Editing a minibinder against YhbY

The binder covers one helical face of YhbY, an RNA-binding protein involved in ribosome assembly, together with the neighbouring loops. This surface mixes acidic side chains with alanines, glycines and a few larger hydrophobic residues.

The target sequence is MSLSQAQKKAFRSIGHHLDPVVTVSENGLSEGVIAELNRALSDHELVKVKLALPERDDRTAMLEELVAASGGELVQKIGKVALLYRHNPKGNPKLSNIKRFEEHHGRR

The starting minibinder, 93 residues long, is MSEEYKKALKEFEEKIKNASPEELKEAEEEVESAIEQEERKVAGWSKAIEKFKGEGEKGYFISRQEMEFNLREAKIFLEGLKKLYEEIKKKLQ

This is the structural model for those sequences.
């Protein structure tokens, strides 16, 4: 089931403070890029990626391909950065950007 | 079907073979989550193929053949996950 608008709003708040963990360039969806993104999503669930492409249409197309390749969900796109989410119920909660935020600020 | 998908399905099958009801319920949730992710991959690759304008044109970074391969692999894995999900549900009855 896809994220609700309320979930996206909460994740955008958390994501605002994240540094990009993956930068994607015109080299696109190489095996290495996909592997790095999948590892980051598995560990952190919520990740920020940088789209190092000068043209807006190229960034849009690249993002569509990244979403397709990862099975993740787009939370937010602003300029050259995008916030992606993929739930991992077997992940380490100490690595998750969602679960670490909940632990630091209490259970709300 | 890729070796990684085959390994994942085999690991699930072994996990549920002698699983307790609690372990089966946990596996059910994990497989359901995996199904949702693969359904998104299938939808995403299907949409990308529909929008494909040609190799080397601006806005497309992998070939149509790669997209079609990715779609087929995702569909095969999805069907395997669905069979596993039904197997878990039967064991929970």
């Amino acid at each position: 089931m896809s994220l609700s608008q309320a979930q996206k709003k909460a994740f955008r708040s958390i994501g605002h403070h994240l540094d990009p963990v993956v930068t994607v360039s015109e080299n696109g969806l190489s095996e290495g890029v996909i592997a790095e993104l999948n590892r980051a999503l598995s560990d952190h669930e919520l990740v920020k990626v940088k789209l190092a492409l000068p043209e807006r249409d190229d960034r849009t197309a690249m993002l569509e391909e990244l979403v397709a390749a990862s099975g993740g969900e787009l939370v937010q796109k602003i300029g050259k950065v995008a916030l992606l989410y993929r739930h991992n119920p077997k992940g380490n909660p100490k690595l998750s950007n969602i679960k670490r935020f909940e632990e630091h600020h209490g259970r709300r | 079907m890729s070796e990684e998908y085959k390994k994942a399905l085999k690991e699930f099958e072994e996990k549920i073979k002698n699983a307790s009801p609690e372990e089966l319920k946990e596996a059910e949730e994990e497989v359901e989550s995996a199904i949702e992710q693969e359904e998104r991959k299938v939808a995403g690759w299907s949409k990308a193929i529909e929008k494909f304008k040609g190799e080397g044109e601006k806005g497309y970074f992998i070939s149509r053949q790669e997209m079609e391969f990715n779609l087929r692999e995702a569909k095969i894995f999805l069907e395997g996950l669905k069979k596993l999900y039904e197997e878990i549900k039967k064991k929970l009855q």

All structures and changes in binding here come from computation, not measurement.

At the start, the binder's second helix lies across the target, with Trp45 on target Ala68 and Ala69, and Arg40 and Lys41 at target Gly71. The following binder loop sets Phe61 against target Leu53, Met62 and Glu65. Each trial edits the best design so far, which I call the baseline.

The first trial combines Lys41Gln, Trp45Tyr and Ile62Asn, and the predicted verdict is much worse binding. The original residues touch target Gly71, the alanine pair and Leu29, respectively. The variant cannot be placed reliably, so lost hydrophobic contact is only a plausible cause.

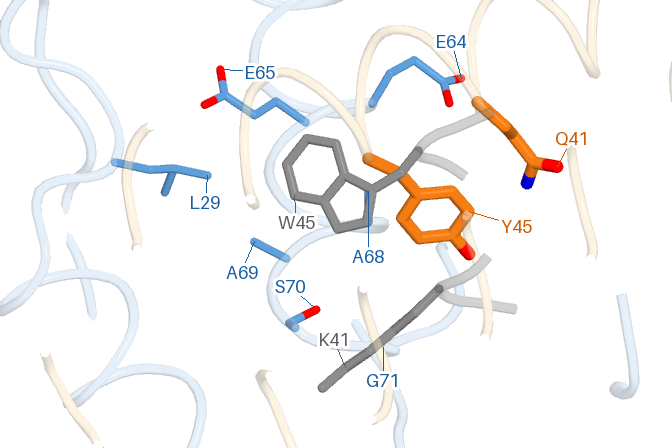
Trp45Tyr and Lys41Gln near target Ala68, Ala69 and Gly71, with old side chains gray, new ones orange and target residues blue. These views use one predicted model apiece and draw its polar contacts as dashes; the discussion ignores those that don't recur across predictions.

What Glu36Ala, Lys41Ile and Lys58Arg do to modelled binding is reduce it sharply. Alanine cannot keep Glu36's hydrogen bond to the backbone of target Met1, while binder Lys58 has no lasting contact to lose. Without a dependable complex, I cannot divide the blame.

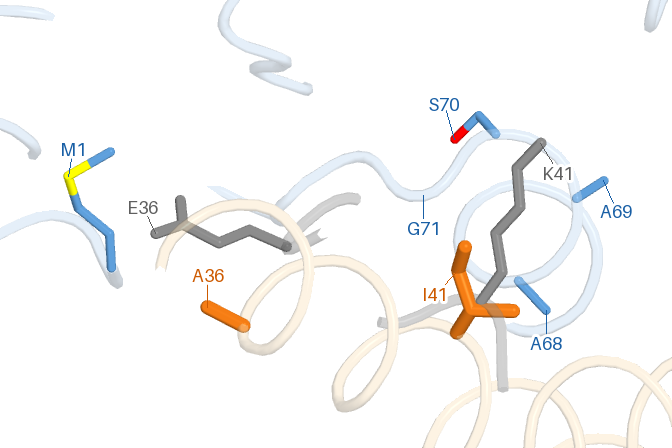
Lys41Ile and Glu36Ala, with target Met1 and Gly71.

The Glu30Ser and Arg40Tyr variant is expected to lose much of its affinity. In the baseline, Glu30 rests against target Lys90 and Arg40 hydrogen-bonds to the backbone of target Gly71. Both contacts may go, though the variant's position is too uncertain to tell.

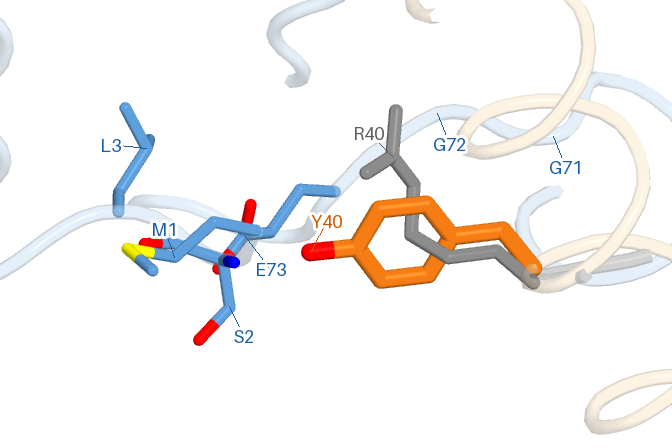
Arg40Tyr, laid onto the baseline pose, near target Gly71 and Glu73.

For Glu36His with Arg40Trp, the computed verdict is much weaker binding. The edits replace two side chains that hydrogen-bond to the target backbone, at Met1 and Gly71. Rigid rings may reach those groups less easily, but no trustworthy arrangement emerges to confirm it.

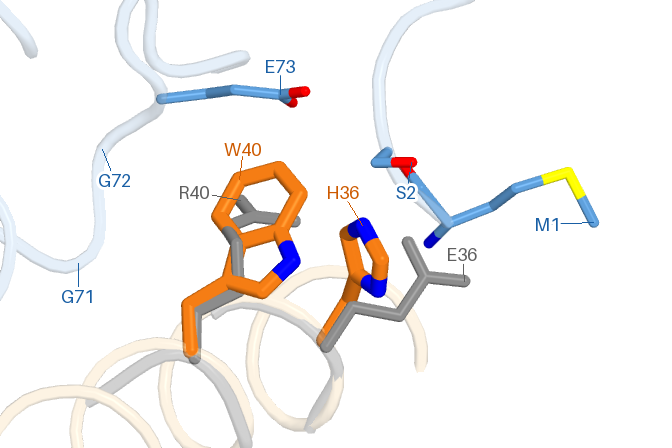
Arg40Trp and Glu36His, laid onto the baseline pose, near target Met1 and Gly71.

The effect of Ile62Phe on predicted binding is a large improvement. Isoleucine touches only target Leu29, whereas phenylalanine reaches target Ile34 and Ala69 and adds a backbone hydrogen bond to target Glu65. Binder Phe61 now meets target Leu29, and binder Met67 meets target Glu65. The larger ring probably fills this hydrophobic patch better and seats the whole loop. The edit is carried forward.

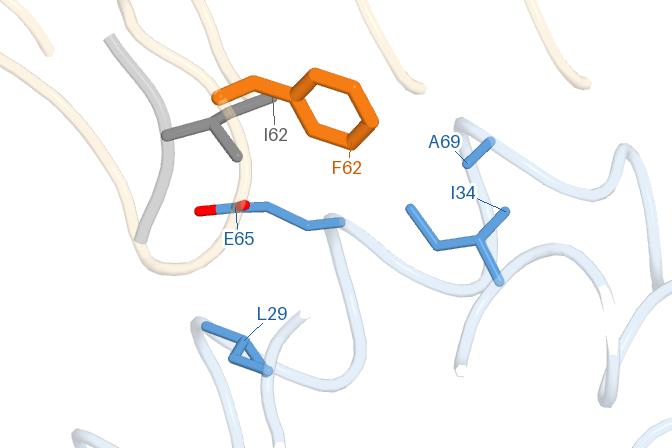
Ile62Phe among target Leu29, Ile34, Glu65 and Ala69.

The Phe62Leu variant is predicted to lose affinity. Leucine merely grazes target Leu29 and Glu65, without the ring's contacts or the backbone hydrogen bond, and binder Tyr60 leaves target Ala61. Since both leucine and isoleucine trail phenylalanine, size and shape seem to matter beyond hydrophobicity.

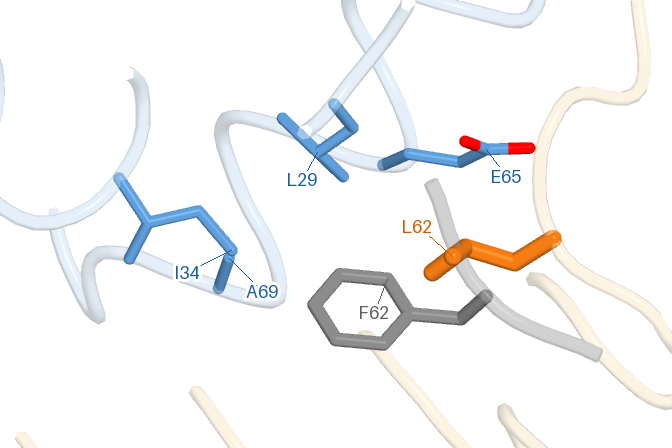
Phe62Leu beside target Leu29, Ile34, Glu65 and Ala69.

With Glu36Gln, modelled binding holds about steady. Glutamine still lies against target Met1 but drops the hydrogen bond to its backbone, suggesting that neither this bond nor the negative charge contributes much. The baseline keeps Glu36.

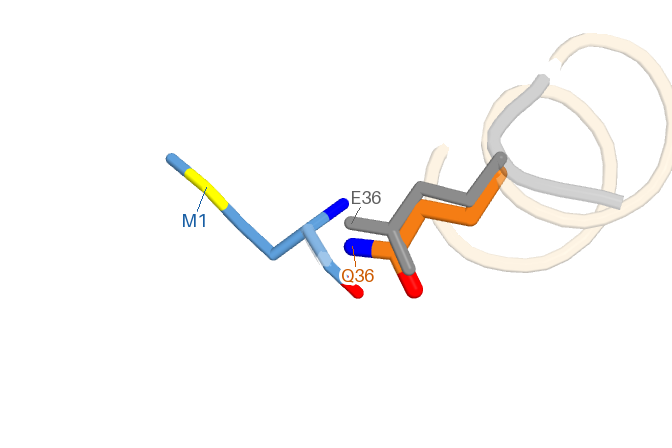
Glu36Gln next to target Met1.

What Ala48Leu and Tyr60Phe do to computed binding is improve it. Leucine reaches target Glu64 and Glu65, presumably along their methylene groups, where alanine makes no stable contact. Removing the tyrosine hydroxyl costs a hydrogen bond to target Asp58, and the ring trades target Leu29 for Leu53. Binder Phe12 also picks up target Lys90. Either edit could account for the gain, and both join the baseline.

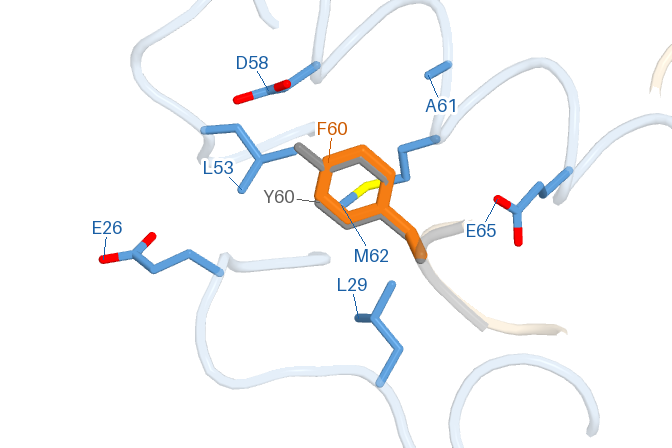
Tyr60Phe among target Leu29, Leu53, Asp58 and Met62.

A variant with Glu30Trp, Gly44Ala and Phe60Lys is expected to bind far more weakly. Lys60 forms a salt bridge with target Asp58 but gives up target Leu53 and Met62. Trp30 loses target Pro89, while Ala44 sits more firmly on target Ala68. I suspect an exposed charge pair repays little of the lost hydrophobic packing, though the edits are not separated.

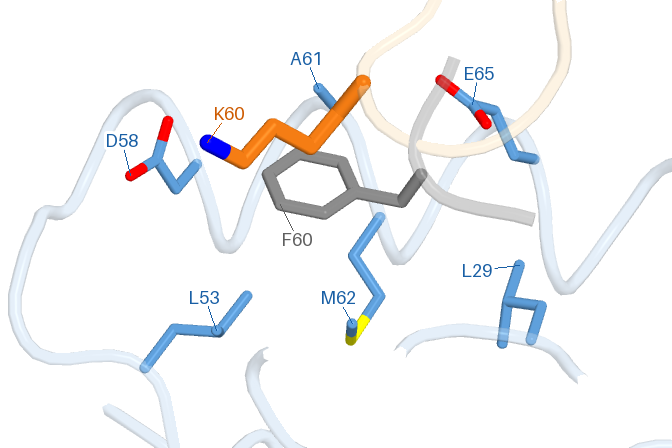
Phe60Lys near target Leu53, Asp58 and Met62.

The predicted verdict on Trp45Arg is a large loss of binding. Arginine stays on target Ala68 and Ala69 and even hydrogen-bonds to their backbone. However, binder Arg40 loses the salt bridge it has by now with target Glu73, Leu48 leaves target Glu64, and Phe60 leaves target Leu53. A charged group is probably a poor cover for two methyl groups.

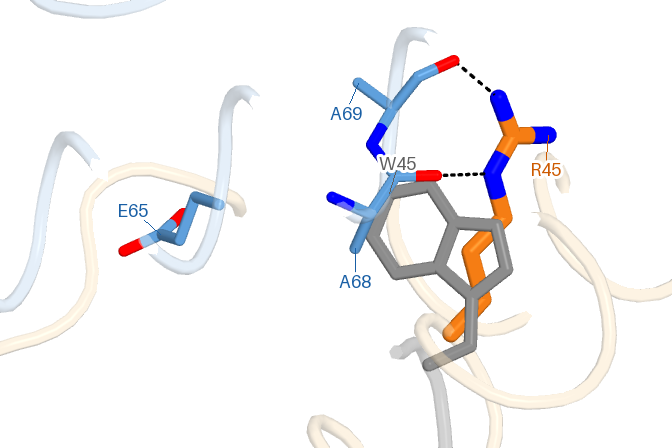
Trp45Arg over target Glu65, Ala68 and Ala69.

The effect of Trp45Phe with Ile76Glu is to reduce modelled binding greatly. The smaller ring keeps target Ala68 but not Ala69, and the binder shifts, losing contacts with target Leu53, Pro89 and Lys90. Position 76, in the binder's third helix, has no regular target contact, so a charge there might act through the binder's fold. Either edit could be responsible.

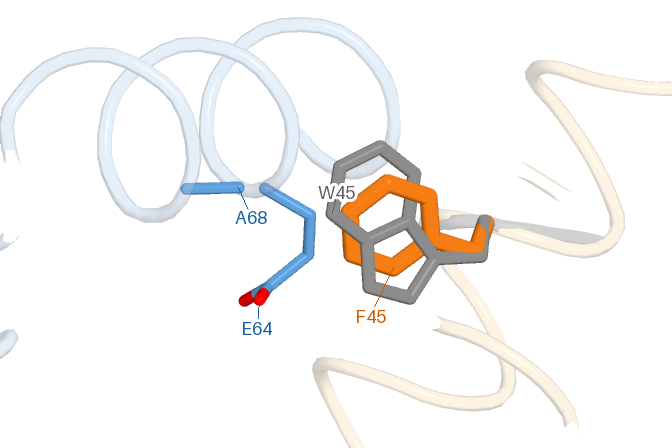
Trp45Phe near target Glu64 and Ala68, with the old binder laid onto the new pose.

The Lys41Arg variant is predicted to keep roughly the baseline's affinity. Arginine stays on target Gly71 and adds hydrogen bonds to the backbone of target Ala69 and Ser70, but brings its charge near target Arg86. These effects may cancel, and Lys41 stays.

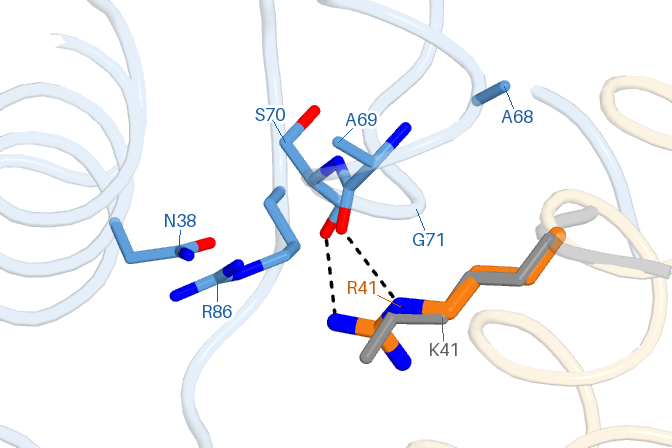
Lys41Arg with target Ala69, Ser70, Gly71 and Arg86.

For Gln37Tyr with Phe60Tyr, computed binding worsens considerably. Tyr37 preserves glutamine's contacts with target Arg86 and His87, Tyr60 loses target Ala61, and binder Phe12 comes off target Lys90. Such modest changes do not really explain so large a drop.

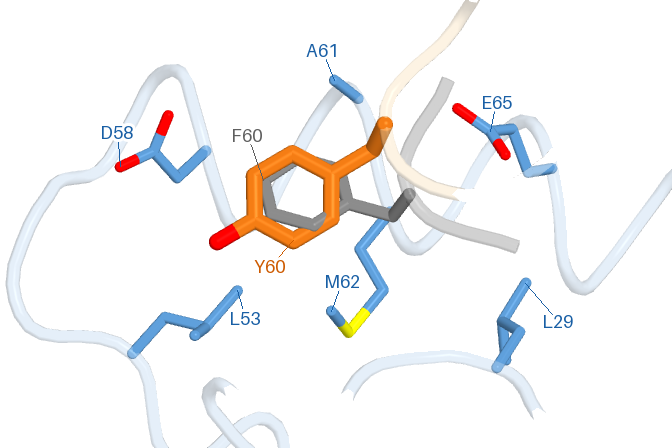
Phe60Tyr beside target Leu53, Asp58, Ala61 and Met62.

What Arg40Asn does to predicted binding is essentially nothing. Asparagine forfeits the salt bridge to target Glu73 but stays against target Gly71 and hydrogen-bonds to its backbone. A compact polar group apparently serves about as well here, although the baseline retains Arg40.

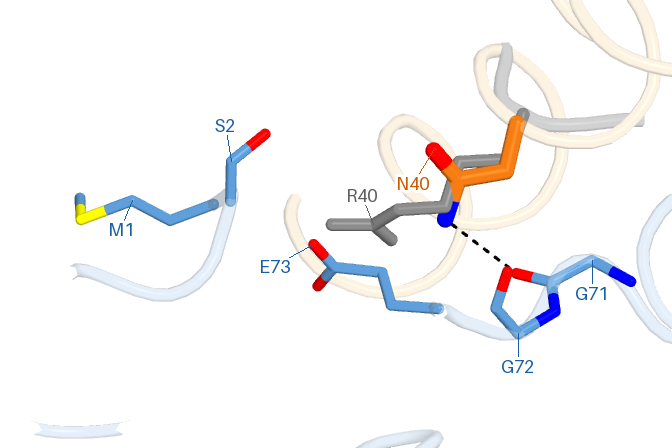
Arg40Asn beside target Gly71, Gly72 and Glu73.

The variant combining Gln37Ile, Trp45Phe and Gly80Pro is expected to lose a great deal of affinity. It has no reliable placement, so its contacts cannot be read. Gly80 makes no consistent target contact, but it lies in the binder's third helix, which proline could distort by breaking the backbone hydrogen bonding.

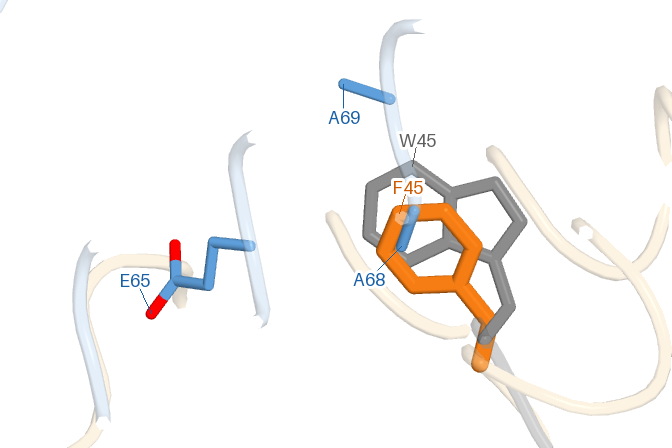
Trp45Phe, laid onto the baseline pose, near target Ala68 and Ala69.

On Lys41Thr alone, the modelled verdict is far poorer binding. Lysine lies against target Gly71, and the variant finds no convincing fit. Short, branched threonine may fail to span the gap, and it also suits a helix less well than lysine or arginine.

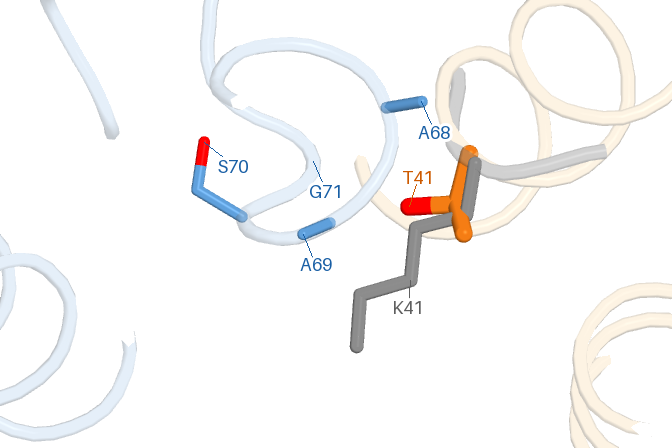
Lys41Thr, laid onto the baseline pose, near target Ser70 and Gly71.

The combined effect of Gln37Ile, Trp45Phe and Phe52Gln is to improve predicted binding. Ile37 gives up the hydrogen bond to the backbone of target His87, keeps target Arg86 and adds target Gly71. Phe45 covers target Ala68 and Ala69, while position 52 has no persistent contact before or after. In the binder loop, Phe61 takes over target Leu53 and Asp58 from Phe60, which moves onto target Glu65.

All three edits are carried forward, and none can be credited alone. Since the same edits at 37 and 45 fare badly alongside Gly80Pro, the proline looks the likelier culprit in that trial.

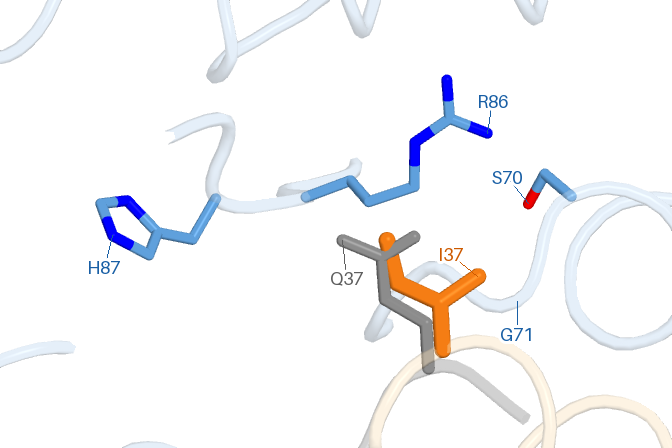
Gln37Ile among target Gly71, Arg86 and His87.

On this new baseline, the Lys41Arg variant is expected to keep about the same affinity. Both side chains contact target Ser70 and Gly71, and arginine's extra hydrogen bond to the backbone of target Ala69 brings no clear benefit. Lysine remains.

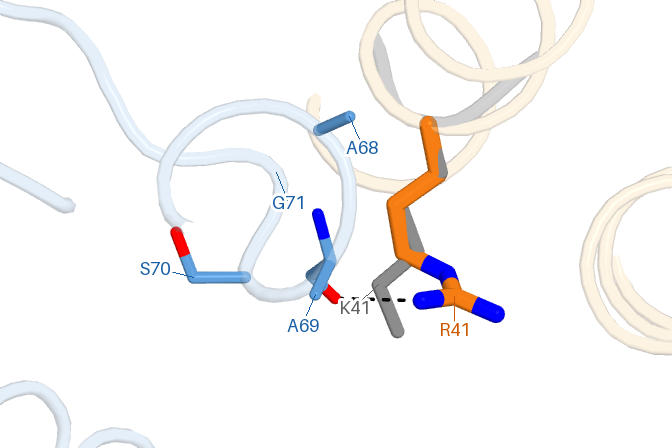
Lys41Arg beside target Ala69, Ser70 and Gly71.

With Arg40Trp, computed binding worsens sharply. The indole spreads over target Gly71, Gly72 and Glu73, but makes neither arginine's hydrogen bond nor its salt bridge, and binder Ile37 loses target Gly71. Given that asparagine is tolerated, bulk or the missing backbone bond is a likelier cause than the lost charge.

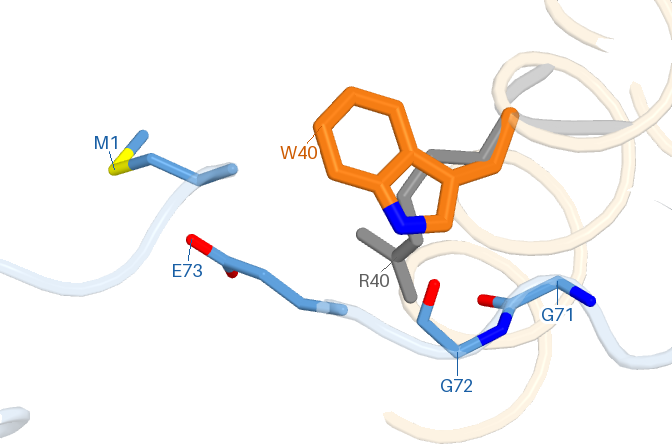
Arg40Trp over target Gly71, Gly72 and Glu73.

The best design overall carries Gln37Ile, Trp45Phe, Ala48Leu, Phe52Gln, Tyr60Phe and Ile62Phe. It is predicted to bind far better than the start, with a confidently modelled interface.

Its sequence is MSEEYKKALKEFEEKIKNASPEELKEAEEEVESAIEIEERKVAGFSKLIEKQKGEGEKGFFFSRQEMEFNLREAKIFLEGLKKLYEEIKKKLQ

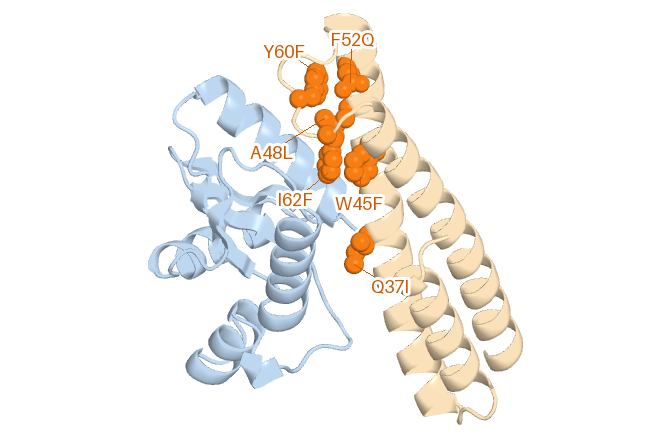
The final complex, with the target pale blue, the binder pale orange and side chains that differ from the start as orange spheres.

For this target, the predictions favor an aromatic binder loop at positions 60 to 62, covering the patch around target Leu29, Leu53 and Met62 and making backbone hydrogen bonds to target Glu65. Phenylalanine at 62 has the clearest support. Along the binder's second helix, they favor an aromatic ring at 45 over the target's alanine pair, lysine or arginine at 41, and a polar donor such as arginine or asparagine at 40. Leucine at 48 and isoleucine at 37 fit well, though their support comes only from combined edits. Binder Lys51 pairs with target Glu64, but its contribution is untested.

The predictions argue against aliphatic residues at binder position 62, arginine at 45, threonine at 41 and tryptophan at 40. Less certainly, they disfavor lysine at 60 and changes that could unsettle the third helix. An added hydrogen bond or salt bridge seems worth little here if it costs the hydrophobic fit.